The starting design, an 87-residue minibinder, lay across two surfaces of a DUF3310 domain-containing protein from Staphylococcus. Its first two helices and their connecting loop met the target's helical region, while its three strands covered the target's sheet and neighboring loops.

Target sequence: MRISDLKRNDVIRIFGLEKPTSSLAIVEKTEGINKFNGIYFWAEVETEDGRTILIDDSWDFEKVNEPFTRKVDMQEERDVVNKPKHYTYGDIEVIDYIEQVTKNYKPELAFAIGNAIKYISRANHKNGKEDLDKARWYLERAFEKWED

Starting binder sequence: SRRERAVERAARWLIRAARFFARLGLLDDDGREYLADEAREMLLESGEFDDVRIKVFPHPKNPNVVYVPIYVDGEPADVERIDLTEQ

A model of the two together, with the target as the first chain:
């Protein structure tokens, strides 16, 4: 069975996804584009455990006549944490800043420092204090690993 | 076209950024969302599109691969298969 045979709301069984998880999923959308020396088809699907994954014709799956209850009843295209269309971060690319800072740290510290910067830069427009708490945790890891 | 060039530019940035984040262990769920949001902002700031949706999907079995469909104005414009182990 191929992705081009699927449509939104089809329920499928995916084989070889994860041992021993349920392999049922519901199709949220299917698309095709000219790429990779042909037409590349894919589907975005929600699995029974609530993940959204991308599958293509390389996967083994079949359409089934089974009930499926979506676990993500307000999808991510809602404003879960979609940034406003006009929101801006400023003039500095955070990834470039992380790269510049972390190249001067020992490898074992670069991981902690990189994550701390990521969460600090995200906090004000996503998860607030939760992101600050994550950033604090990574900074504490850096303190613990710091050696002269 | 300008629209195609804007999508190509965002895609090239995303490939570089994803590989960099992966090298530092930053490409967890939050990291993938962060990069998708940045690429979405790049496309919106180009002035070429009214609506942009980007999501970085980890390959469910191969931790070294992500897939990135890019949708503009409700239509697919690109899909990238990124091998995170390349430079």
């Amino acid at each position: 069975m191929r992705i081009s045979d699927l449509k939104r709301n089809d329920v499928i069984r995916i084989f070889g996804l994860e041992k021993p998880t349920s392999s049922l999923a519901i199709v949220e959308k299917t698309e095709g584009i000219n790429k990779f020396n042909g037409i590349y088809f894919w589907a975005e699907v929600e699995t029974e455990d609530g993940r959204t994954i991308l599958i293509d014709d390389s996967w083994d799956f079949e359409k089934v006549n089974e009930p499926f209850t979506r676990k993500v009843d307000m999808q991510e295209e809602r404003d879960v944490v979609n940034k406003p269309k006009h929101y801006t971060y400023g003039d500095i690319e955070v990834i470039d800043y992380i790269e510049q800072v972390t190249k001067n740290y020992k490898p074992e510290l670069a991981f902690a420092i990189g994550n701390a910067i990521k969460y600090i830069s995200r906090a004000n427009h996503k998860n607030g204090k939760e992101d600050l708490d994550k950033a604090r945790w990574y900074l504490e890891r850096a303190f613990e690993k710091w050696e002269d | 076209s300008r629209r195609e060039r804007a999508v190509e530019r965002a895609a090239r940035w995303l490939i570089r950024a994803a590989r960099f984040f992966a090298r530092l262990g930053l490409l967890d769920d939050d990291g993938r969302e962060y990069l998708a949001d940045e690429a979405r902002e790049m496309l919106l700031e180009s002035g070429e599109f009214d609506d942009v949706r980007i999501k970085v999907f980890p390959h469910p079995k191969n931790p070294n691969v992500v897939y990135v469909p890019i949708y503009v104005d409700g239509e697919p414009a690109d899909v990238e298969r990124i091998d995170l182990t390349e430079q």

All structures and effects described here came from a prediction model, and real binding may differ. Each mutant was compared with the parent, the best design up to that point.

The first mutant combined p.Trp13Tyr and p.Phe20Arg in the first helix. Both original rings rested on the target's Ile95, and Phe20 also met its Ile98 and Glu99. The prediction was essentially unchanged, and the parent was kept. Tyr13 moved to the target's Glu93, while Arg20 retained Ile95 and formed salt bridges with Asp96 and Glu99. Charge pairing may have offset the lost aromatic contact.

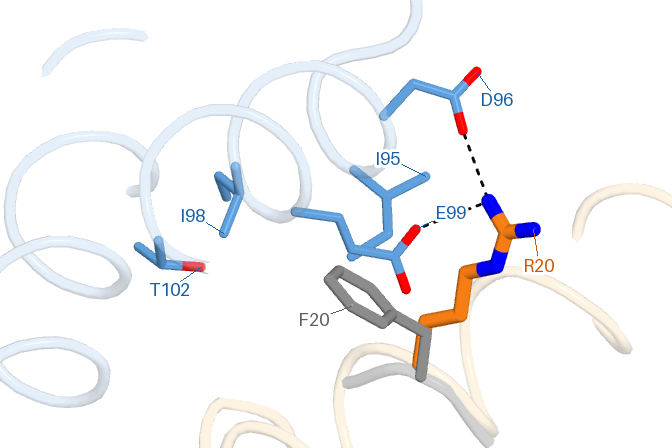
The p.Phe20Arg site, with the old side chain in gray, the new one in orange, and target residues including Ile95, Asp96 and Glu99 in blue. Dashes in these pictures mark polar contacts in a single prediction; the text goes by what most predictions agree on, which may be fewer bonds.

Next came p.Asp30Tyr, p.Leu44Met and p.Phe57Ala. Asp30 had paired with the target's Arg122 and Lys134, Leu44 had grazed its Lys85, and Phe57 had covered its Glu44, Thr52, Ile53 and Leu54. A large predicted loss followed, with no reliable placement of the binder. Removing either the charge pairs or the broad ring contact could have been responsible.

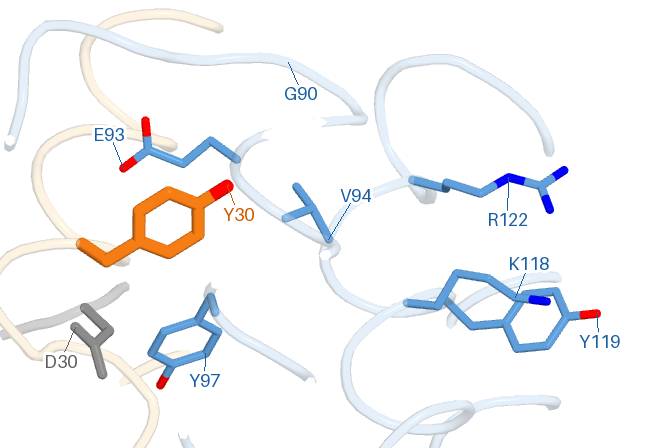
The p.Asp30Tyr substitution near the target's Lys118, Tyr119 and Arg122.

Another mutant carried p.Glu38Lys, p.Phe57Lys and p.Val79Phe. Besides the ring at 57, it replaced an acid close to the target's Glu93 and a valine lying against its Tyr40 and Trp42. The predicted loss was large, and the model could not settle on a complex. Any relief of repulsion at 38 was apparently outweighed, perhaps by losing Phe57 or crowding position 79.

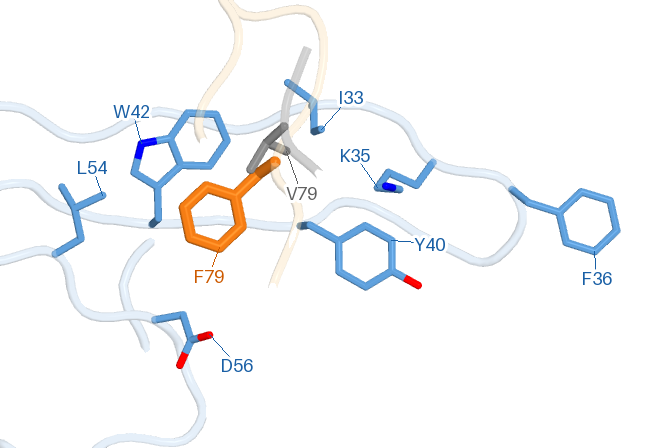
The p.Val79Phe substitution beside the target's Tyr40, Trp42 and Leu54.

The pair p.Phe20Glu and p.Leu26Phe altered the ring over the target's Ile95 and a loop leucine touching its Gly114, Asn115 and Lys118. This gave a predicted loss. Glu20 found no lasting partner, and Phe26 met only the target's Phe111, without the former backbone hydrogen bond to Lys118. Unlike arginine, glutamate probably suited the acidic surroundings of position 20 poorly.

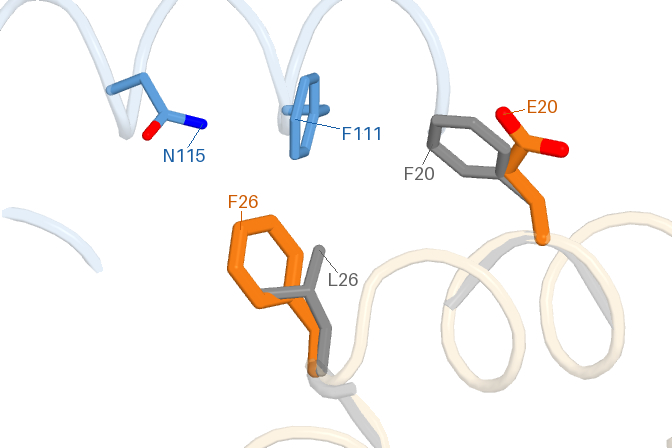
The p.Leu26Phe and p.Phe20Glu substitutions with the target's Phe111 and Asn115, the parent superimposed on the mutant.

With p.Tyr34Trp and p.Asp78Leu, the changes fell on a ring against the target's Val94 and Arg122 and an acid paired with its Lys35. The mutant suffered a large predicted loss and could not be docked convincingly. Leucine cannot form that salt bridge, and the larger ring may have fitted badly.

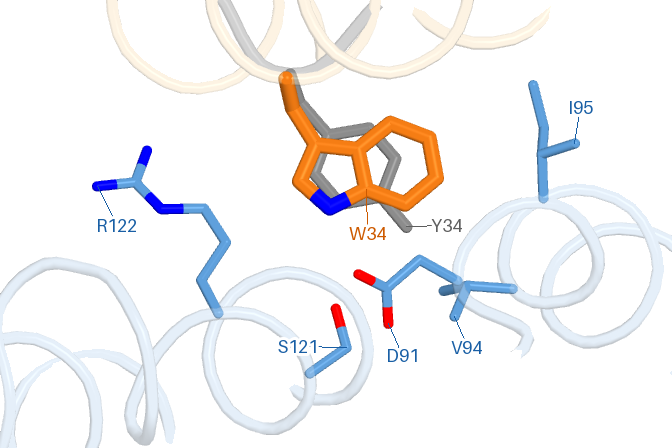
The p.Tyr34Trp substitution near the target's Val94, Ile95 and Arg122.

In the binder's strands, p.Pro69Asp replaced a proline nestled against the target's Trp42 and Leu54, and p.Arg81His an arginine that only brushed its Phe36. Here too the predicted loss was large, leaving the binding mode uncertain. Aspartate was the likelier cause, since burying a charge against nonpolar side chains is costly.

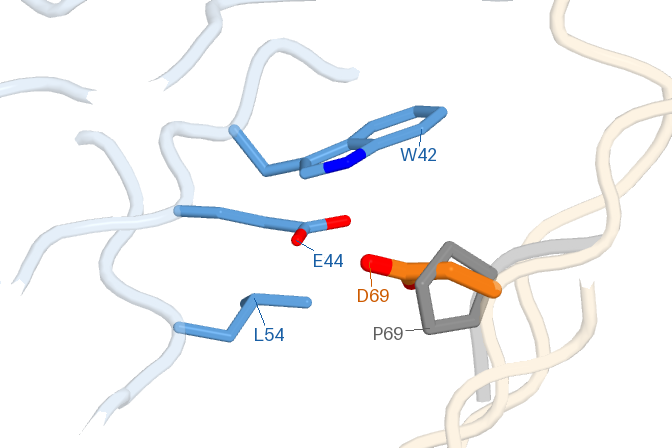
The p.Pro69Asp substitution by the target's Trp42, Glu44 and Leu54, the mutant superimposed on the parent.

The substitutions p.Leu26Ile, p.Glu33Pro and p.Lys55Leu changed the loop leucine and two charged residues, paired respectively with the target's Lys126 and Glu76. They produced a predicted loss. The binder moved, Ile26 and Pro33 held no persistent contacts, and Leu55 merely skimmed the target's Glu44. Two salt bridges were gone, and proline may also have distorted the second helix.

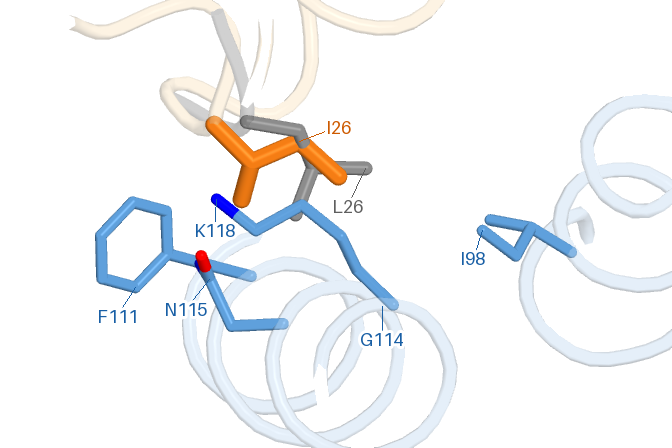
The p.Leu26Ile substitution near the target's Gly114, Asn115 and Lys118.

A further mutant joined p.Leu24Met, p.Gly31Glu and p.Glu38Tyr. Leu24 had lightly touched the target's Ile98, Thr102 and Phe111, Gly31 had grazed its Lys118, and Glu38 had faced its Glu93. The predicted effect was neutral, so the parent stayed. Glu31 hydrogen-bonded to the target's Tyr119 and the like-charge pairing disappeared, but the repositioned binder lost its Trp13 and Phe20 contacts with Ile95. These effects may have cancelled.

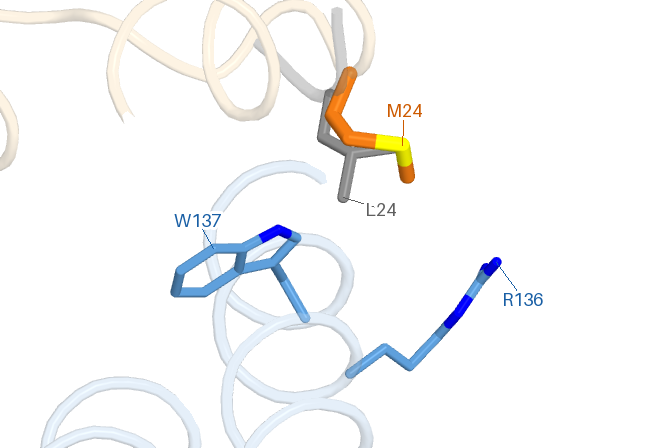
The p.Leu24Met substitution with the target's Arg136 and Trp137, the parent superimposed on the mutant.

Two strand charges were removed by p.Arg53Val and p.Glu80Trp. Arg53 had paired with the target's Glu44 while lying near its Lys29, and Glu80 had paired with its Lys35. The outcome was a predicted loss. Val53 made no consistent contact and Trp80 scarcely reached Lys35. Because the binder's Lys55 took over the bridge to Glu44, the missing charge at 80 may have mattered more.

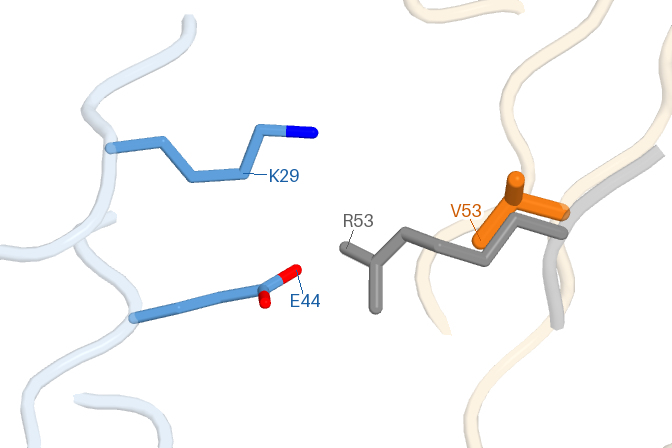
The p.Arg53Val substitution beside the target's Lys29 and Glu44.

Then came p.Pro60Ala and p.Val79Met, at a loop proline against the target's Leu17 and Trp59 and the valine against its Tyr40 and Trp42. A predicted gain made this mutant the parent. Met79 kept those contacts and the backbone hydrogen bond to the target's Lys35, and also reached Leu54. Ala60 met the target's Ile53 and Trp59, and the binder's Tyr67 gained hydrogen bonds to Asp56 and Trp59. Flexible methionine probably filled the nonpolar patch better, although the altered loop could share the credit.

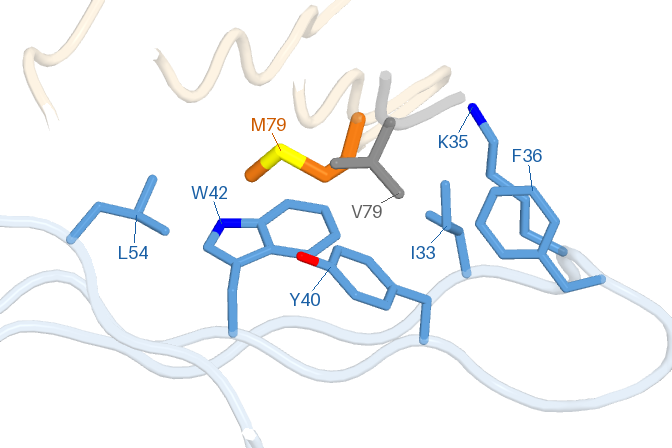
The p.Val79Met substitution among the target's Lys35, Tyr40, Trp42 and Leu54.

Two charges were reversed in p.Glu41Arg and p.Arg53Glu. Glu41 had no regular partner, and Arg53 now only sat near the target's Lys29. The model predicted a gain, and both substitutions were carried forward. Neither new residue made a stable contact, but the binder resettled, with Leu26 on the target's Trp137, Tyr34 on its Phe111, and Phe20 disengaged. Relief of repulsion from Lys29 was plausible, though the contacts did not clearly explain the gain.

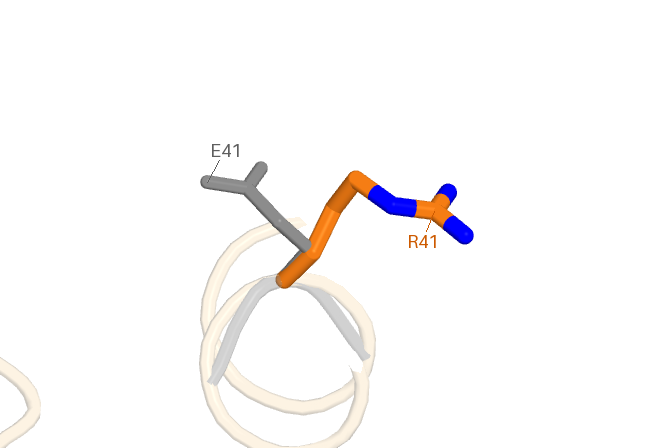
The p.Glu41Arg substitution, the parent superimposed on the mutant, with no target residue near enough to draw.

On this parent, p.Leu26Phe was combined with p.Met79Ser. Leu26 now lay against the target's Trp137 and Tyr138, and Met79 spanned its Tyr40, Trp42 and Leu54. The result was a large predicted loss, without a dependable complex. Small, polar serine probably left the patch unfilled, although Phe26 had also featured in an earlier loss.

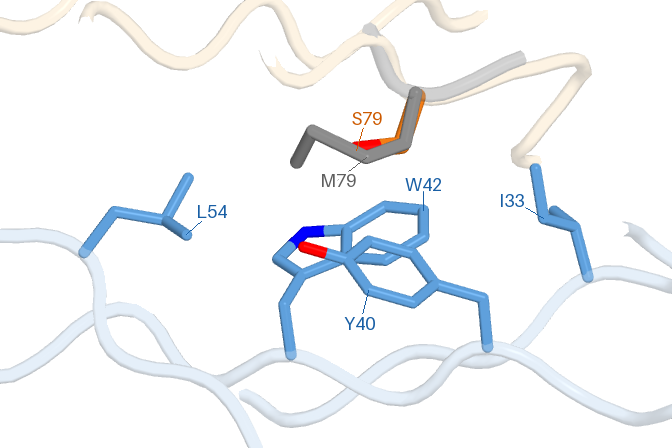
The p.Met79Ser substitution near the target's Tyr40, Trp42 and Leu54, the mutant superimposed on the parent.

The same methionine was changed in p.Met79Arg, alongside p.Tyr34Val at the ring then touching the target's Phe111. These brought a large predicted loss. In a displaced binder, Val34 only grazed the target's Tyr87, while Arg79 kept Trp42 and paired with Asp56 but gave up Tyr40, Leu54 and the backbone bond to Lys35. One salt bridge seemed poor compensation for so much contact.

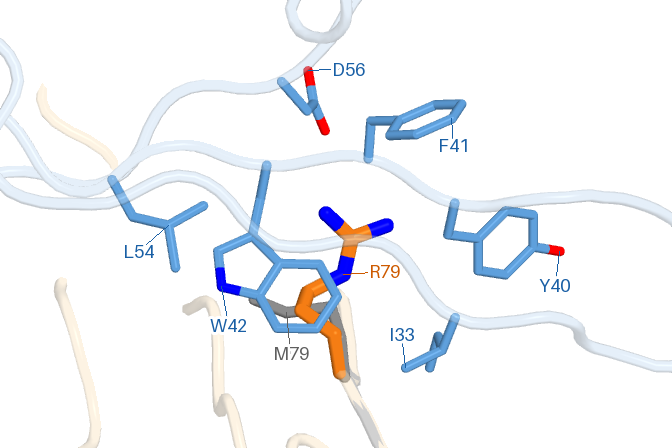
The p.Met79Arg substitution with the target's Tyr40, Trp42 and Asp56, the parent superimposed on the mutant.

Three strand residues changed in p.Glu53Ala, p.Phe57Met and p.Tyr67Arg. Glu53 had no fixed partner, Phe57 covered the target's Glu44 and Leu54, and Tyr67 touched its Leu54 and hydrogen-bonded to Asp56 and Trp59. The predicted loss was large, and no trustworthy arrangement emerged. Losing both rings around Leu54 was the likely reason, though neither was tested alone.

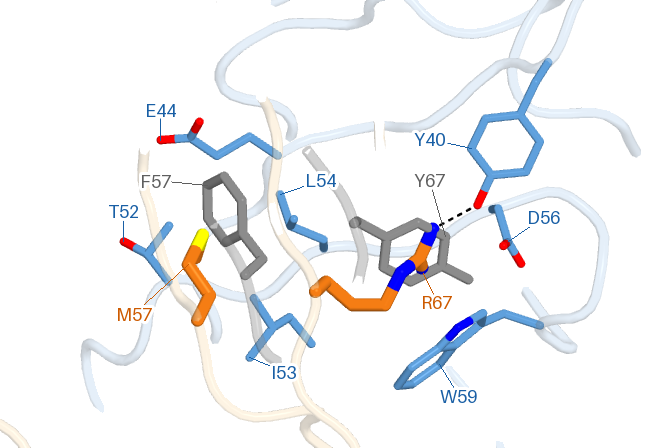
The p.Tyr67Arg and p.Phe57Met substitutions near the target's Glu44, Leu54, Asp56 and Trp59.

The next mutant carried p.Phe21Leu, p.Lys61Gln and p.Arg81Val. Phe21 had rested on the target's Phe111, Lys61 on its Gly16, Leu17 and Trp59, and Arg81 lightly on its Tyr40 and Asp56. This yielded a predicted gain and a new parent. The binder shifted so that Leu21 met the target's Ile95 and Tyr71 hydrogen-bonded to its Lys29, while Val81 stayed peripheral. Gln61 hydrogen-bonded to the backbone of the target's Phe15 and Gly16, suggesting that an amide suited this exposed main chain, though its share was not isolated.

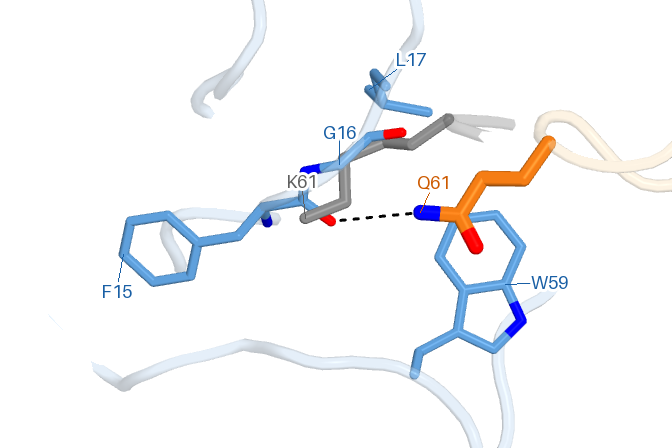
The p.Lys61Gln substitution beside the target's Phe15, Gly16 and Trp59.

Three polar groups were exchanged through p.Tyr34Trp, p.Tyr71Phe and p.Asp78Trp. The original residues had bonded to the target's Glu93, Lys29 and Lys35, respectively. A loss was predicted. As the binder moved, Trp34 met the target's Phe111, Phe71 lay on its Glu31 and Trp42, and Trp78 made only glancing contacts. The added nonpolar surface apparently could not replace two hydrogen bonds and a salt bridge.

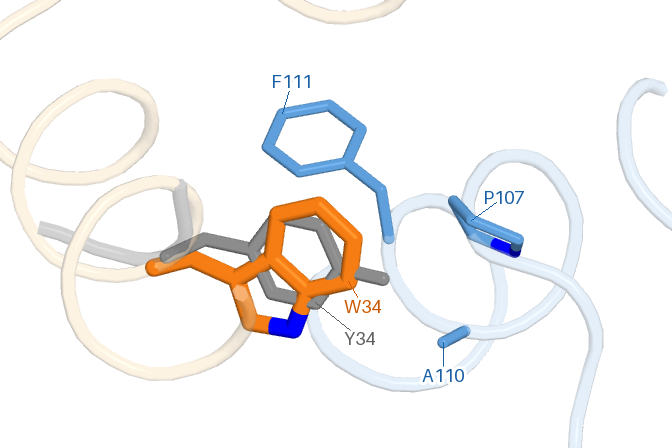
The p.Tyr34Trp substitution with the target's Pro107, Ala110 and Phe111, the parent superimposed on the mutant.

Aromatic rings were introduced by p.Leu26Trp and p.Glu33Tyr. Leu26 now touched the target's Ile98, Asn115 and Lys118, while Glu33 skimmed its Pro84 and His86. The prediction hardly moved, and the parent was retained. Despite some repositioning, Trp26 kept Ile98 and Lys118, and Tyr33 leaned on the target's Lys83. Bulk alone therefore seemed unlikely to explain the earlier losses involving position 26.

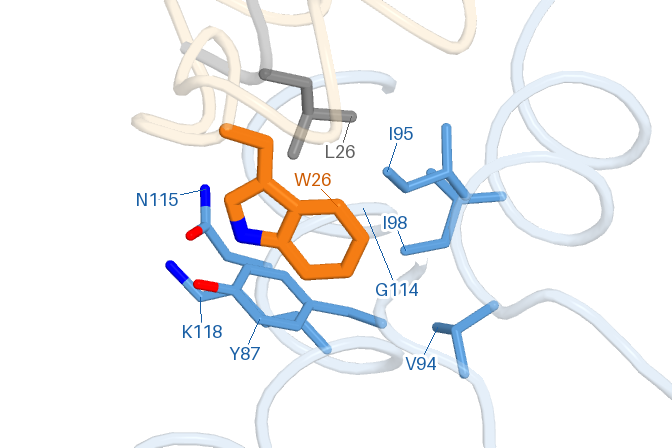
The p.Leu26Trp substitution near the target's Ile98, Asn115 and Lys118.

Two acids entered with p.His59Asp and p.Pro76Asp. The binder's His59 had lain against the target's Trp59, and Pro76 against its Glu31, Ile33 and Trp42. The mutant showed a large predicted loss. Neither aspartate held a contact, and the displaced binder lost the hydrogen bonds from Gln61. Charged groups probably suited these tryptophan surfaces poorly, and Asp76 may also have been repelled by Glu31.

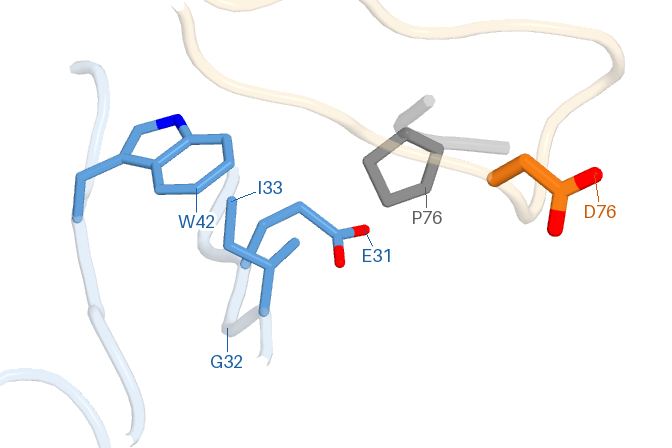
The p.Pro76Asp substitution near the target's Glu31, Ile33 and Trp42.

The best design overall carried p.Phe21Leu, p.Glu41Arg, p.Arg53Glu, p.Pro60Ala, p.Lys61Gln, p.Val79Met and p.Arg81Val. It represented a large predicted gain over the start, with a confidently modelled interface.

Final binder sequence: SRRERAVERAARWLIRAARFLARLGLLDDDGREYLADEARRMLLESGEFDDVEIKVFPHAQNPNVVYVPIYVDGEPADMEVIDLTEQ

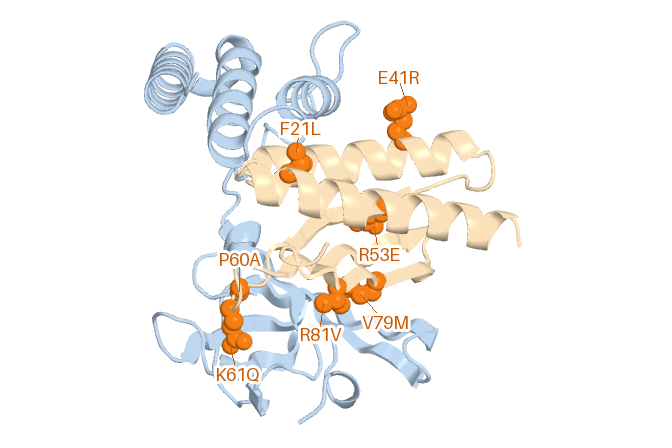
The final complex, with the target in pale blue, the binder in pale orange, and side chains differing from the start as orange spheres.

Although substitutions were always tested in groups, the predictions favored a consistent nonpolar cover over the target's Tyr40, Trp42 and Leu54. The binder supplied it with aromatic Phe57 and Tyr67, compact Pro69 and Pro76, and flexible Met79. Around that core, they favored His59 and a small residue at 60 against the target's Trp59, an amide at 61 for its backbone, a tyrosine hydroxyl at 71 for its Lys29, and acids at 78 and 80 for its Lys35.

The binder's helices changed partners more readily. In the best model, Phe20, Leu21 and Tyr34 covered the target's Ile95, Leu26 met its Ile98, and Asp28 and Asp30 paired with its Lys118, Arg122 and Lys126. Arginine at 20 and tryptophan at 26 appeared tolerable. The predictions argued against charges at binder positions 59, 69, 76 and 79, against replacing Phe57 or Tyr34, and against trading the acids that faced the target's Lys35 for nonpolar bulk.